# Designing a nanobody against the head decoration protein

The target is the head decoration protein from Eubacteriales.

Target sequence: MANLVEKREFTPKKFYAGEFPVVTDTGTAGKEIAQYDMIMSVTDSTSGAVTLEPATTAGIANVVGIAVNAAKAEEPVVYIMTGEVFADAVNIGAVDAAAAKAALRKLSIFLK

Starting nanobody, numbered sequentially like the target: EVQLVESGGGLVQPGGSLRLSCAASGFTVSNNLMSWVRQAPGKGLEWIGVISVRGNPNYNPSLKSLVTISRDNSKNTLYLQMNSLRAEDTATYYCARFNVELIDLYGFGFDIWGQGTTVTVSS

Structure prediction before any mutation:
């Protein structure tokens, strides 16, 4: 218990930029996801199973939010669906910045 | 003041099943991201899984076939059902509340923890 009763003082990362309500959901990583990756849903054409992956330009229409935890393939991912966040905290990979901003805006994720 | 209290641990034989309970007070389980985490003797913490506000669980792939996370909103209680237990599942099991505003650089932000309940799998 002593090593788990240790109070962790978290200094909030400069990710949240305002008071717009944060709505969350969870999913399964389809491949490695880093903290604060913009993520997209991927549907397996055979099983219909939905997983989450770092967003790509080809998948921009399927962006579902921003991951708040890092995950290896098959691990759980918690992500925000809405909120106000700093643009420089979000990992958009090779996706064009204007396209990423527009996709996130449609979800009610506002880059500041 | 918020609390989480785990119960239901004990000695179980290999191949057995056990259901752990986590009673919450001071907040509503169904309005929060809730998780189970375990720690085997001498090992680090292992995330078992998370249940979303919508009630959808997601699991660590190494444990997915052995565990089910559920909740009972009328009792403000989280559950961990464990089946086909093995000696390697001997651990202290914790419930914890996940706070997305407190996630550190490594992606974990459990802000409320229970004291834990110990499960021993032994013949």
């Amino acid at each position: 218990m002593a090593n788990l009763v240790e109070k962790r003082e978290f200094t909030p990362k400069k990710f949240y930029a305002g008071e717009f309500p944060v709505v969350t959901d969870t999913g399964t990583a389809g491949k490695e996801i880093a903290q604060y990756d913009m993520i997209m849903s991927v549907t397996d054409s055979t099983s219909g199973a939905v997983t989450l992956e770092p967003a790509t330009t080809a998948g921009i229409a399927n962006v579902v939010g921003i991951a708040v935890n890092a995950a290896k393939a098959e691990e759980p991912v918690v992500y925000i669906m809405t909120g106000e966040v700093f643009a420089d905290a979000v990992n958009i990979g090779a996706v064009d910045a204007a396209a990423a901003k527009a996709a996130l805006r449609k979800l009610s994720i506002f880059l500041k | 003041e918020v609390q989480l209290v785990e119960s239901g641990g004990g000695l179980v034989q290999p191949g057995g099943s056990l259901r752990l309970s986590c009673a919450a007070s001071g907040f509503t389980v169904s309005n929060n991201l809730m998780s189970w985490v375990r720690q085997a003797p001498g090992k680090g913490l292992e995330w078992i899984g998370v249940i979303s506000v919508r009630g959808n669980p997601n699991y660590n792939p190494s444990l997915k076939s052995l565990v089910t996370i559920s909740r009972d909103n009328s009792k403000n209680t989280l559950y961990l059902q464990m089946n086909s237990l093995r000696a390697e599942d001997t651990a202290t099991y914790y419930c914890a509340r996940f706070n997305v505003e407190l996630i550190d650089l490594y992606g974990f932000g459990f802000d409320i923890w229970g004291q834990g309940t110990t499960v021993t799998v032994s013949s």

Every structure here is a computed model, and every binding outcome is a prediction rather than a measurement.

1. What does P57T do in the binder's CDR2? It is predicted to be very harmful compared with the parent, the best design so far. Pro57 has no lasting contact with the target, yet the threonine variant cannot be placed reliably. Proline may help shape the loop in this sequence, but contacts do not explain the loss.

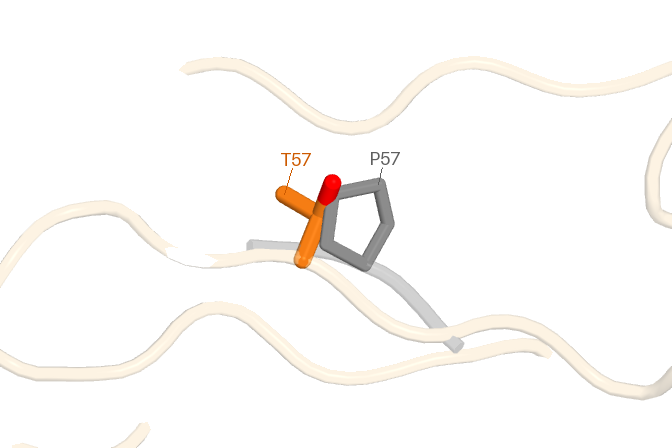
P57T, with the old side chain gray and the new one orange; target residues, blue in close-ups, are too distant to appear here. The close-ups each come from a single predicted structure, whose polar contacts are dashed; a bond that most other predictions lack is treated as absent in the text.

2. How does G107L in CDR3 fare? This replacement is expected to hurt. Gly107 grazes the target's Gln35, Val68 and Asn69, and leucine leaves the binding arrangement uncertain. A branched side chain may need more room than this spot offers, or the loop may rely on glycine's flexibility.

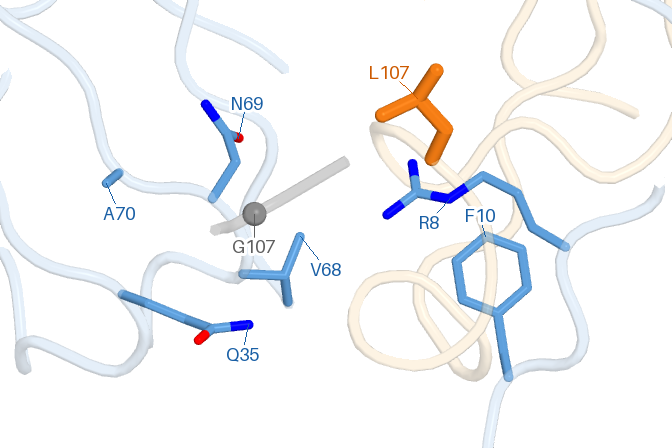
G107L overlaid on the parent's pose, with target Arg8, Phe10, Gln35, Val68, Asn69 and Ala70.

3. What about G109M, further along CDR3? It is predicted to be harmful. Gly109 makes no consistent contact, while methionine just reaches target Val68 and the binder shifts position. So light a touch probably does not repay the disturbance.

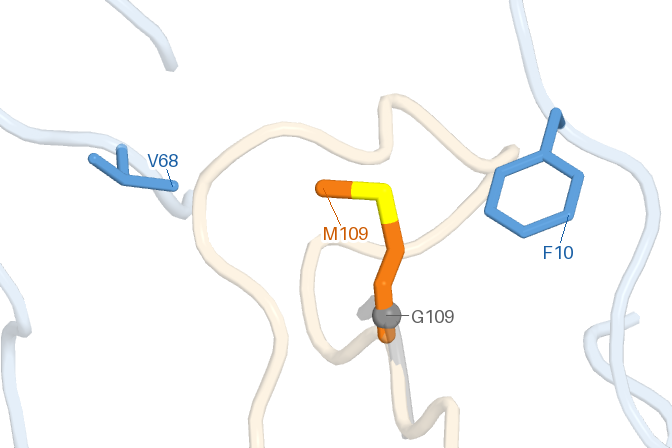
G109M with target Phe10 and Val68.

4. What happens when V100F/I103Y puts aromatic rings into CDR3? The pair is expected to hurt badly. In the parent, Val100 hydrogen-bonds through its backbone to target Tyr16 and rests against target Thr24 and Val68, while Ile103 also meets Val68. The variant has no dependable placement. The rings may be too bulky for this patch, though neither can be blamed separately.

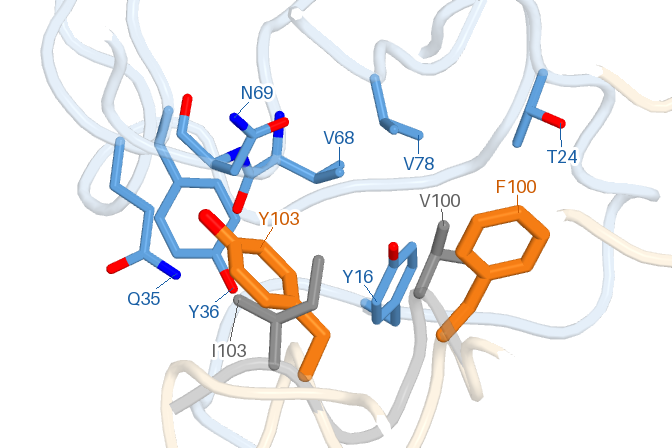
V100F/I103Y overlaid on the parent's pose, with target residues including Tyr16, Thr24 and Val68.

5. How does the binder respond to V100I/L102G? The combination is predicted to be very harmful. Isoleucine enlarges the side chain beside target Thr24 and Val68, and glycine removes a leucine that has no regular target contact. No convincing complex emerges. Crowding at 100 and a looser CDR3 are both plausible causes.

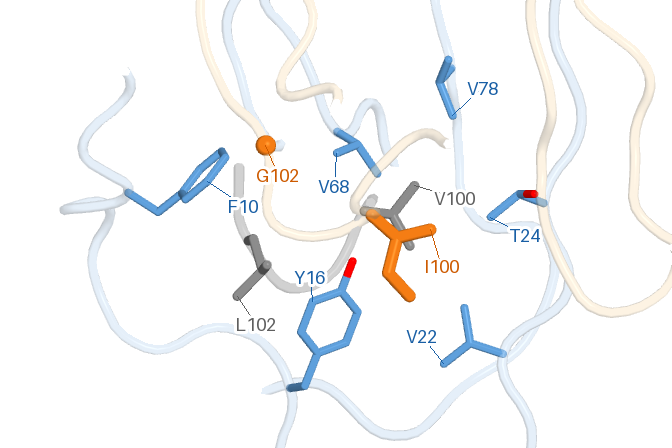
V100I/L102G with target residues including Tyr16, Val22, Thr24 and Val68.

6. What comes of changing CDR2 and CDR3 together with S52N/D104I? This is expected to hurt severely. The parent's Ser52 lies against target Thr26, and its Asp104 against target Phe10. With a larger amide at 52 and an uncharged, hydrophobic group at 104, the binder's position becomes unclear. Either replacement could be responsible.

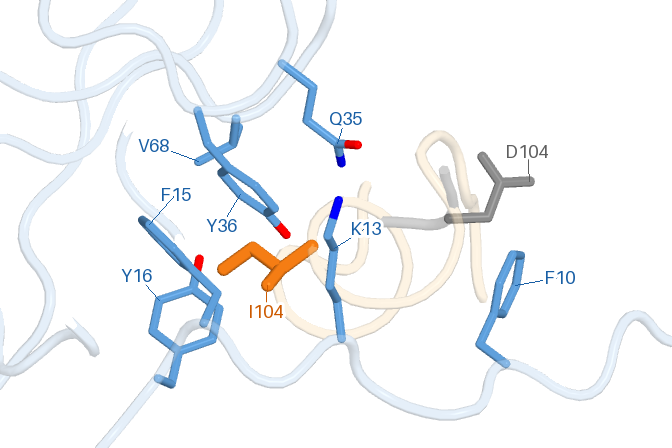
D104I overlaid on the parent's pose, with target residues including Phe10, Gln35 and Tyr36.

7. Does V50N in CDR2 help or hurt? It is predicted to be very harmful. Val50 sits against target Thr26, and the asparagine variant yields no trustworthy complex. Valine probably supplies a compact nonpolar surface, whereas a buried amide would need hydrogen-bond partners to replace the water it sheds.

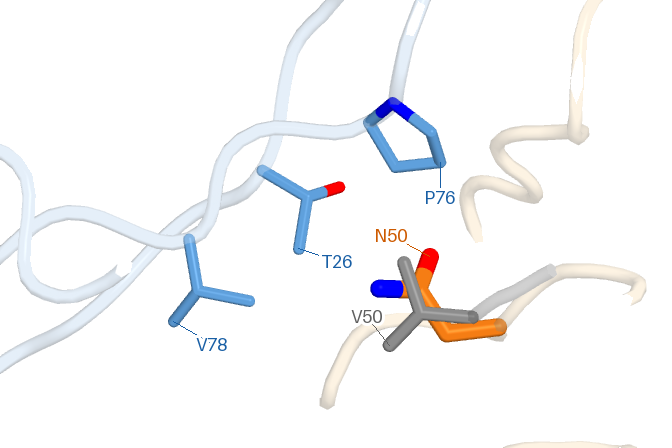
V50N overlaid on the parent's pose, with target Thr26, Pro76 and Val78.

8. What is the effect of S52R/N56Q in CDR2? Together they are expected to hurt greatly. Ser52 contacts target Thr26, and Asn56 brushes the same residue. Once both are lengthened, the binder has no well-defined position, which suggests limited room along this target strand.

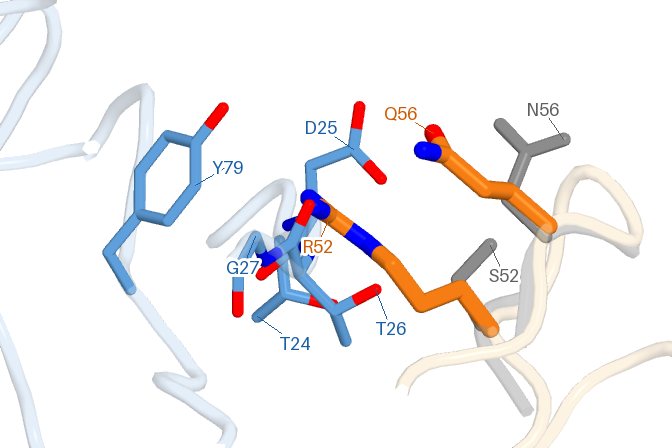
S52R/N56Q overlaid on the parent's pose, with target Thr24, Asp25, Thr26, Gly27 and Tyr79.

9. How does L102M in CDR3 fare? It is predicted to be helpful, and the variant becomes the parent. Neither leucine nor methionine keeps in touch with the target, so contacts do not account for the gain. The unbranched side chain might suit the loop's shape better.

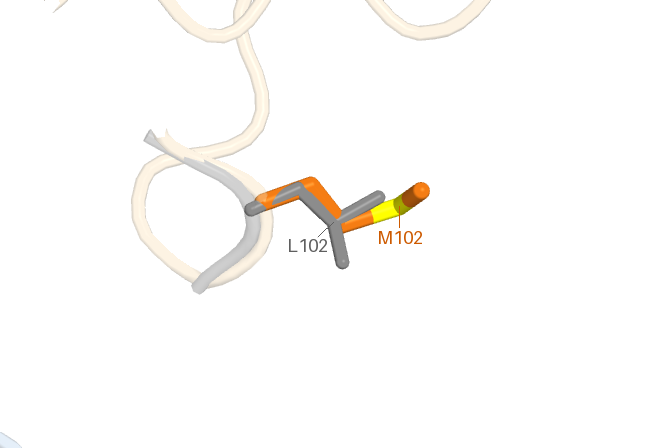
L102M, with the earlier binder overlaid on the new pose and no target residue near enough to draw.

10. What happens when N58A/I103V shortens side chains in CDR2 and CDR3? The pair is expected to help, and both replacements are carried forward. Asn58 hydrogen-bonds to target Thr26, Thr28 and the Gly27 backbone, whereas alanine keeps only the contact with target Pro76. Val103 trades isoleucine's firm contact with target Val68 for light touches there and at target Phe10, Gln35 and Tyr36. Meanwhile, binder Val50 reaches target Val78, and binder Ser52 meets target Asp25. Smaller side chains may let their neighbours settle closer, outweighing the lost hydrogen bonds, though the credit cannot be divided.

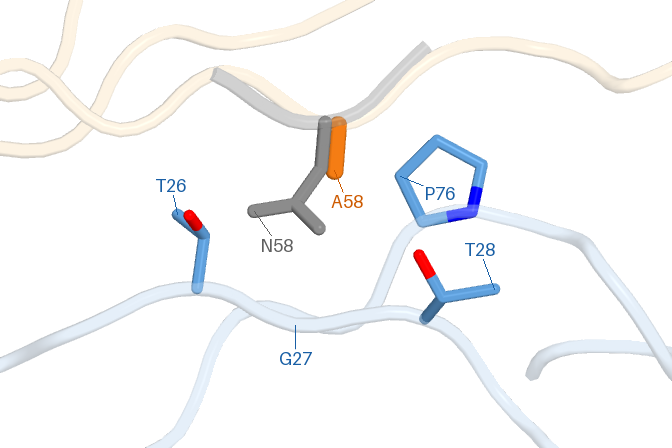
N58A with target Thr26, Gly27, Thr28 and Pro76.

11. What does V100I/F108D do in CDR3? It is predicted to be very harmful. Ile100 retains valine's contacts and also leans on target Tyr16, while neither residue at 108 consistently reaches the target. The binder shifts: its Asp104 gains hydrogen bonds to target Gln35 and Tyr36, and its Ala58 meets target Thr26. However, binder Leu33 leaves target Thr24, and binder Trp47 and Val50 leave target Val78. That lost packing may outweigh the new bonds, and either replacement could cause the shift.

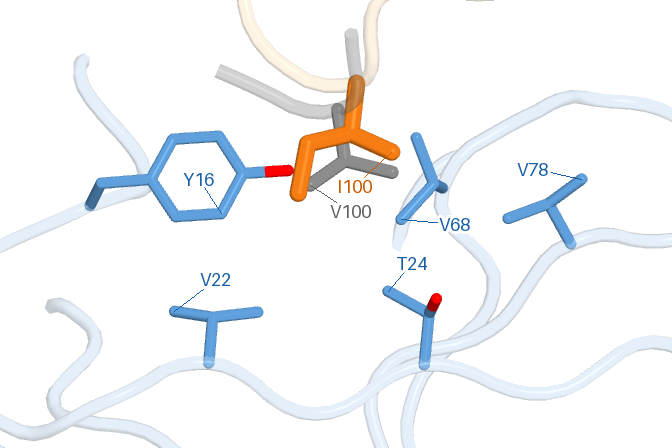
V100I with target Tyr16, Val22, Thr24, Val68 and Val78.

12. Does E101F in CDR3 help or hurt? It is expected to help, and it joins the parent. Glu101 lies against target Tyr16; phenylalanine keeps that contact and extends to target Val22. An aromatic ring probably suits these largely nonpolar neighbours better than a charged carboxylate does.

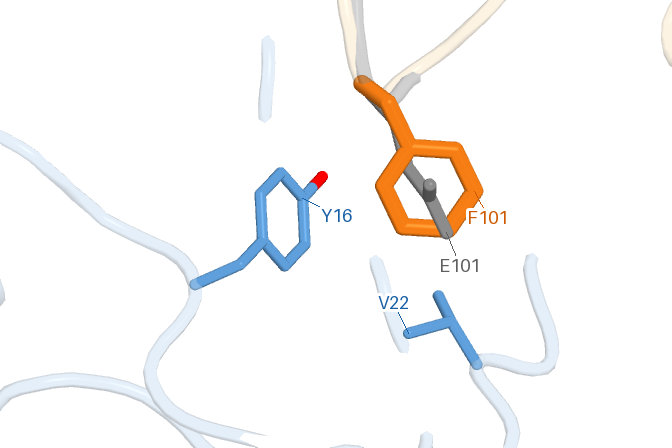
E101F with target Tyr16 and Val22.

13. What about F101V at the same position? Valine is predicted to be harmful, so Phe101 stays. The shorter side chain still meets target Tyr16 but loses target Val22. Hydrophobic character alone seems insufficient here, and the ring's reach or flat face probably matters too.

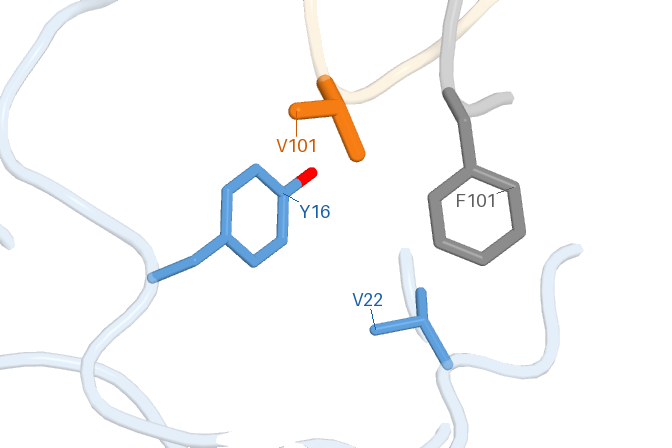
F101V with target Tyr16 and Val22.

14. How does P57T fare in the current parent? This time it is predicted to be helpful, and it is kept. Proline and threonine both only skim target Thr26. Binder Ala58 gains contact with target Gly27, while binder Val50 loses target Val78 and binder Asn56 loses its backbone hydrogen bond to Thr26. These mixed changes do not clearly explain the gain. The reversal from round 1 shows that the predicted effect depends on the surrounding sequence, perhaps on the alanine now next door.

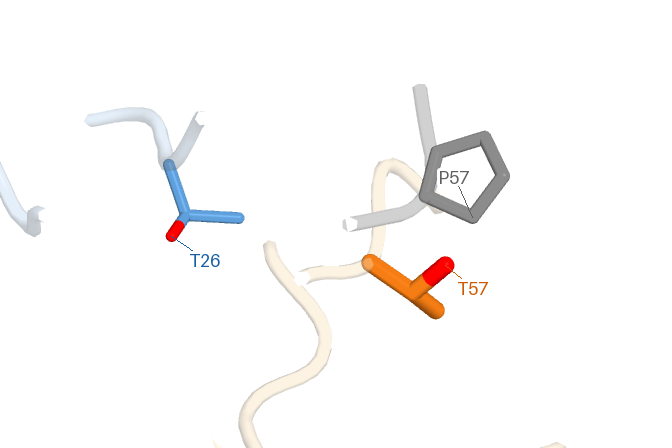
P57T with target Thr26.

15. What comes of L33F/S52R, in CDR1 and CDR2? The pair is expected to hurt badly. In the parent, Leu33 nestles against target Thr24 and Val78, while Ser52 hydrogen-bonds to target Asp25 and lies against it and target Thr26. The variant cannot be positioned with confidence. Although arginine could in principle pair with Asp25, the added bulk at either position may prevent a close fit.

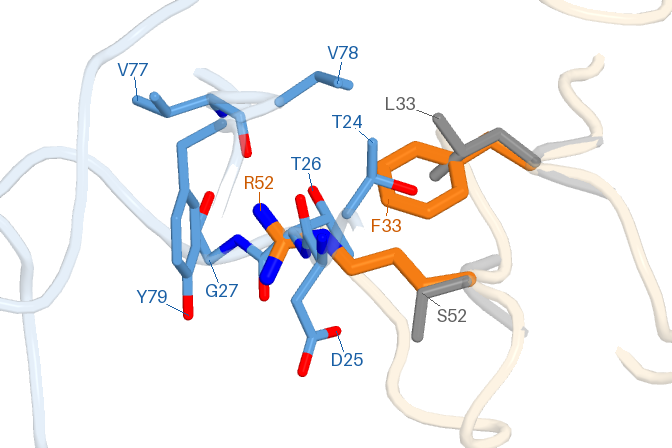
L33F/S52R overlaid on the parent's pose, with target residues including Thr24, Asp25, Thr26 and Val78.

16. What is the effect of A58V in CDR2? It is predicted to be harmful. Ala58 contacts target Gly27 and Pro76, and valine adds target Thr26 and Thr28, but binder Leu33 loses target Val78. Like asparagine before it, valine touches more of the target locally and may compromise the fit elsewhere.

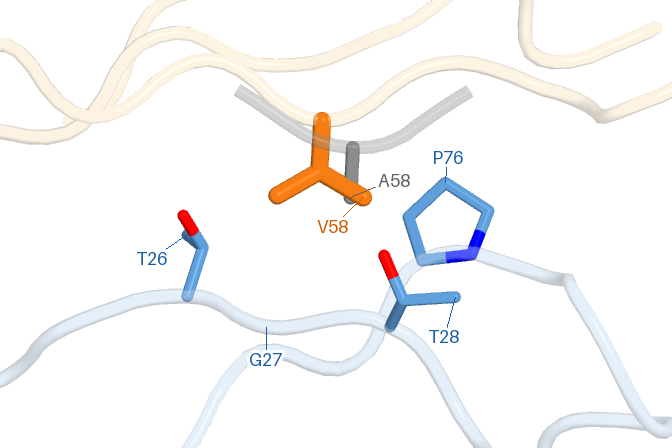
A58V with target Thr26, Gly27, Thr28 and Pro76.

The best design comes from round 14 and carries P57T/N58A/E101F/L102M/I103V. It is predicted to be far better than the starting nanobody, and its interface is modelled with confidence.

Final sequence: EVQLVESGGGLVQPGGSLRLSCAASGFTVSNNLMSWVRQAPGKGLEWIGVISVRGNTAYNPSLKSLVTISRDNSKNTLYLQMNSLRAEDTATYYCARFNVFMVDLYGFGFDIWGQGTTVTVSS

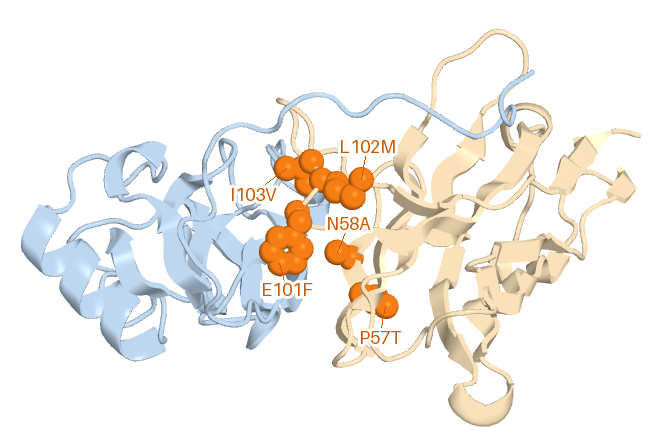
The whole final complex, with the target pale blue, the binder pale orange and side chains that differ from the start as orange spheres.

The predictions favor a close, largely nonpolar fit against the target strands bearing Thr24, Thr26 and Val78. Binder Leu33, Trp47, Val50 and Phe98 cover this surface, and framework Pro61 meets target Glu74 and Glu75. In CDR2, the small polar Ser52 and Asn56 hydrogen-bond to target Asp25, and Arg54 rests on target Met81. Alanine is favored at binder position 58, while threonine at 57 is expected to help in the later sequence but not the starting one.

In CDR3, the favored design keeps the compact Val100 against target Thr24 and Val68, with its backbone bonded to target Tyr16. It has an aromatic ring at 101 spanning target Tyr16 and Val22, methionine at 102 and a small hydrophobic residue at 103 beside Val68. The backbone of binder Tyr106 pairs with that of target Ala70.

The predictions argue against asparagine at binder position 50, valine at 58 or 101, and bulky replacements for Gly107 or Gly109. Larger side chains at 33, 52 and 100 also look risky, although that evidence comes only from paired replacements. Extra local contacts appear to be a poor trade when they pull binder Leu33 away from target Thr24 or Val78.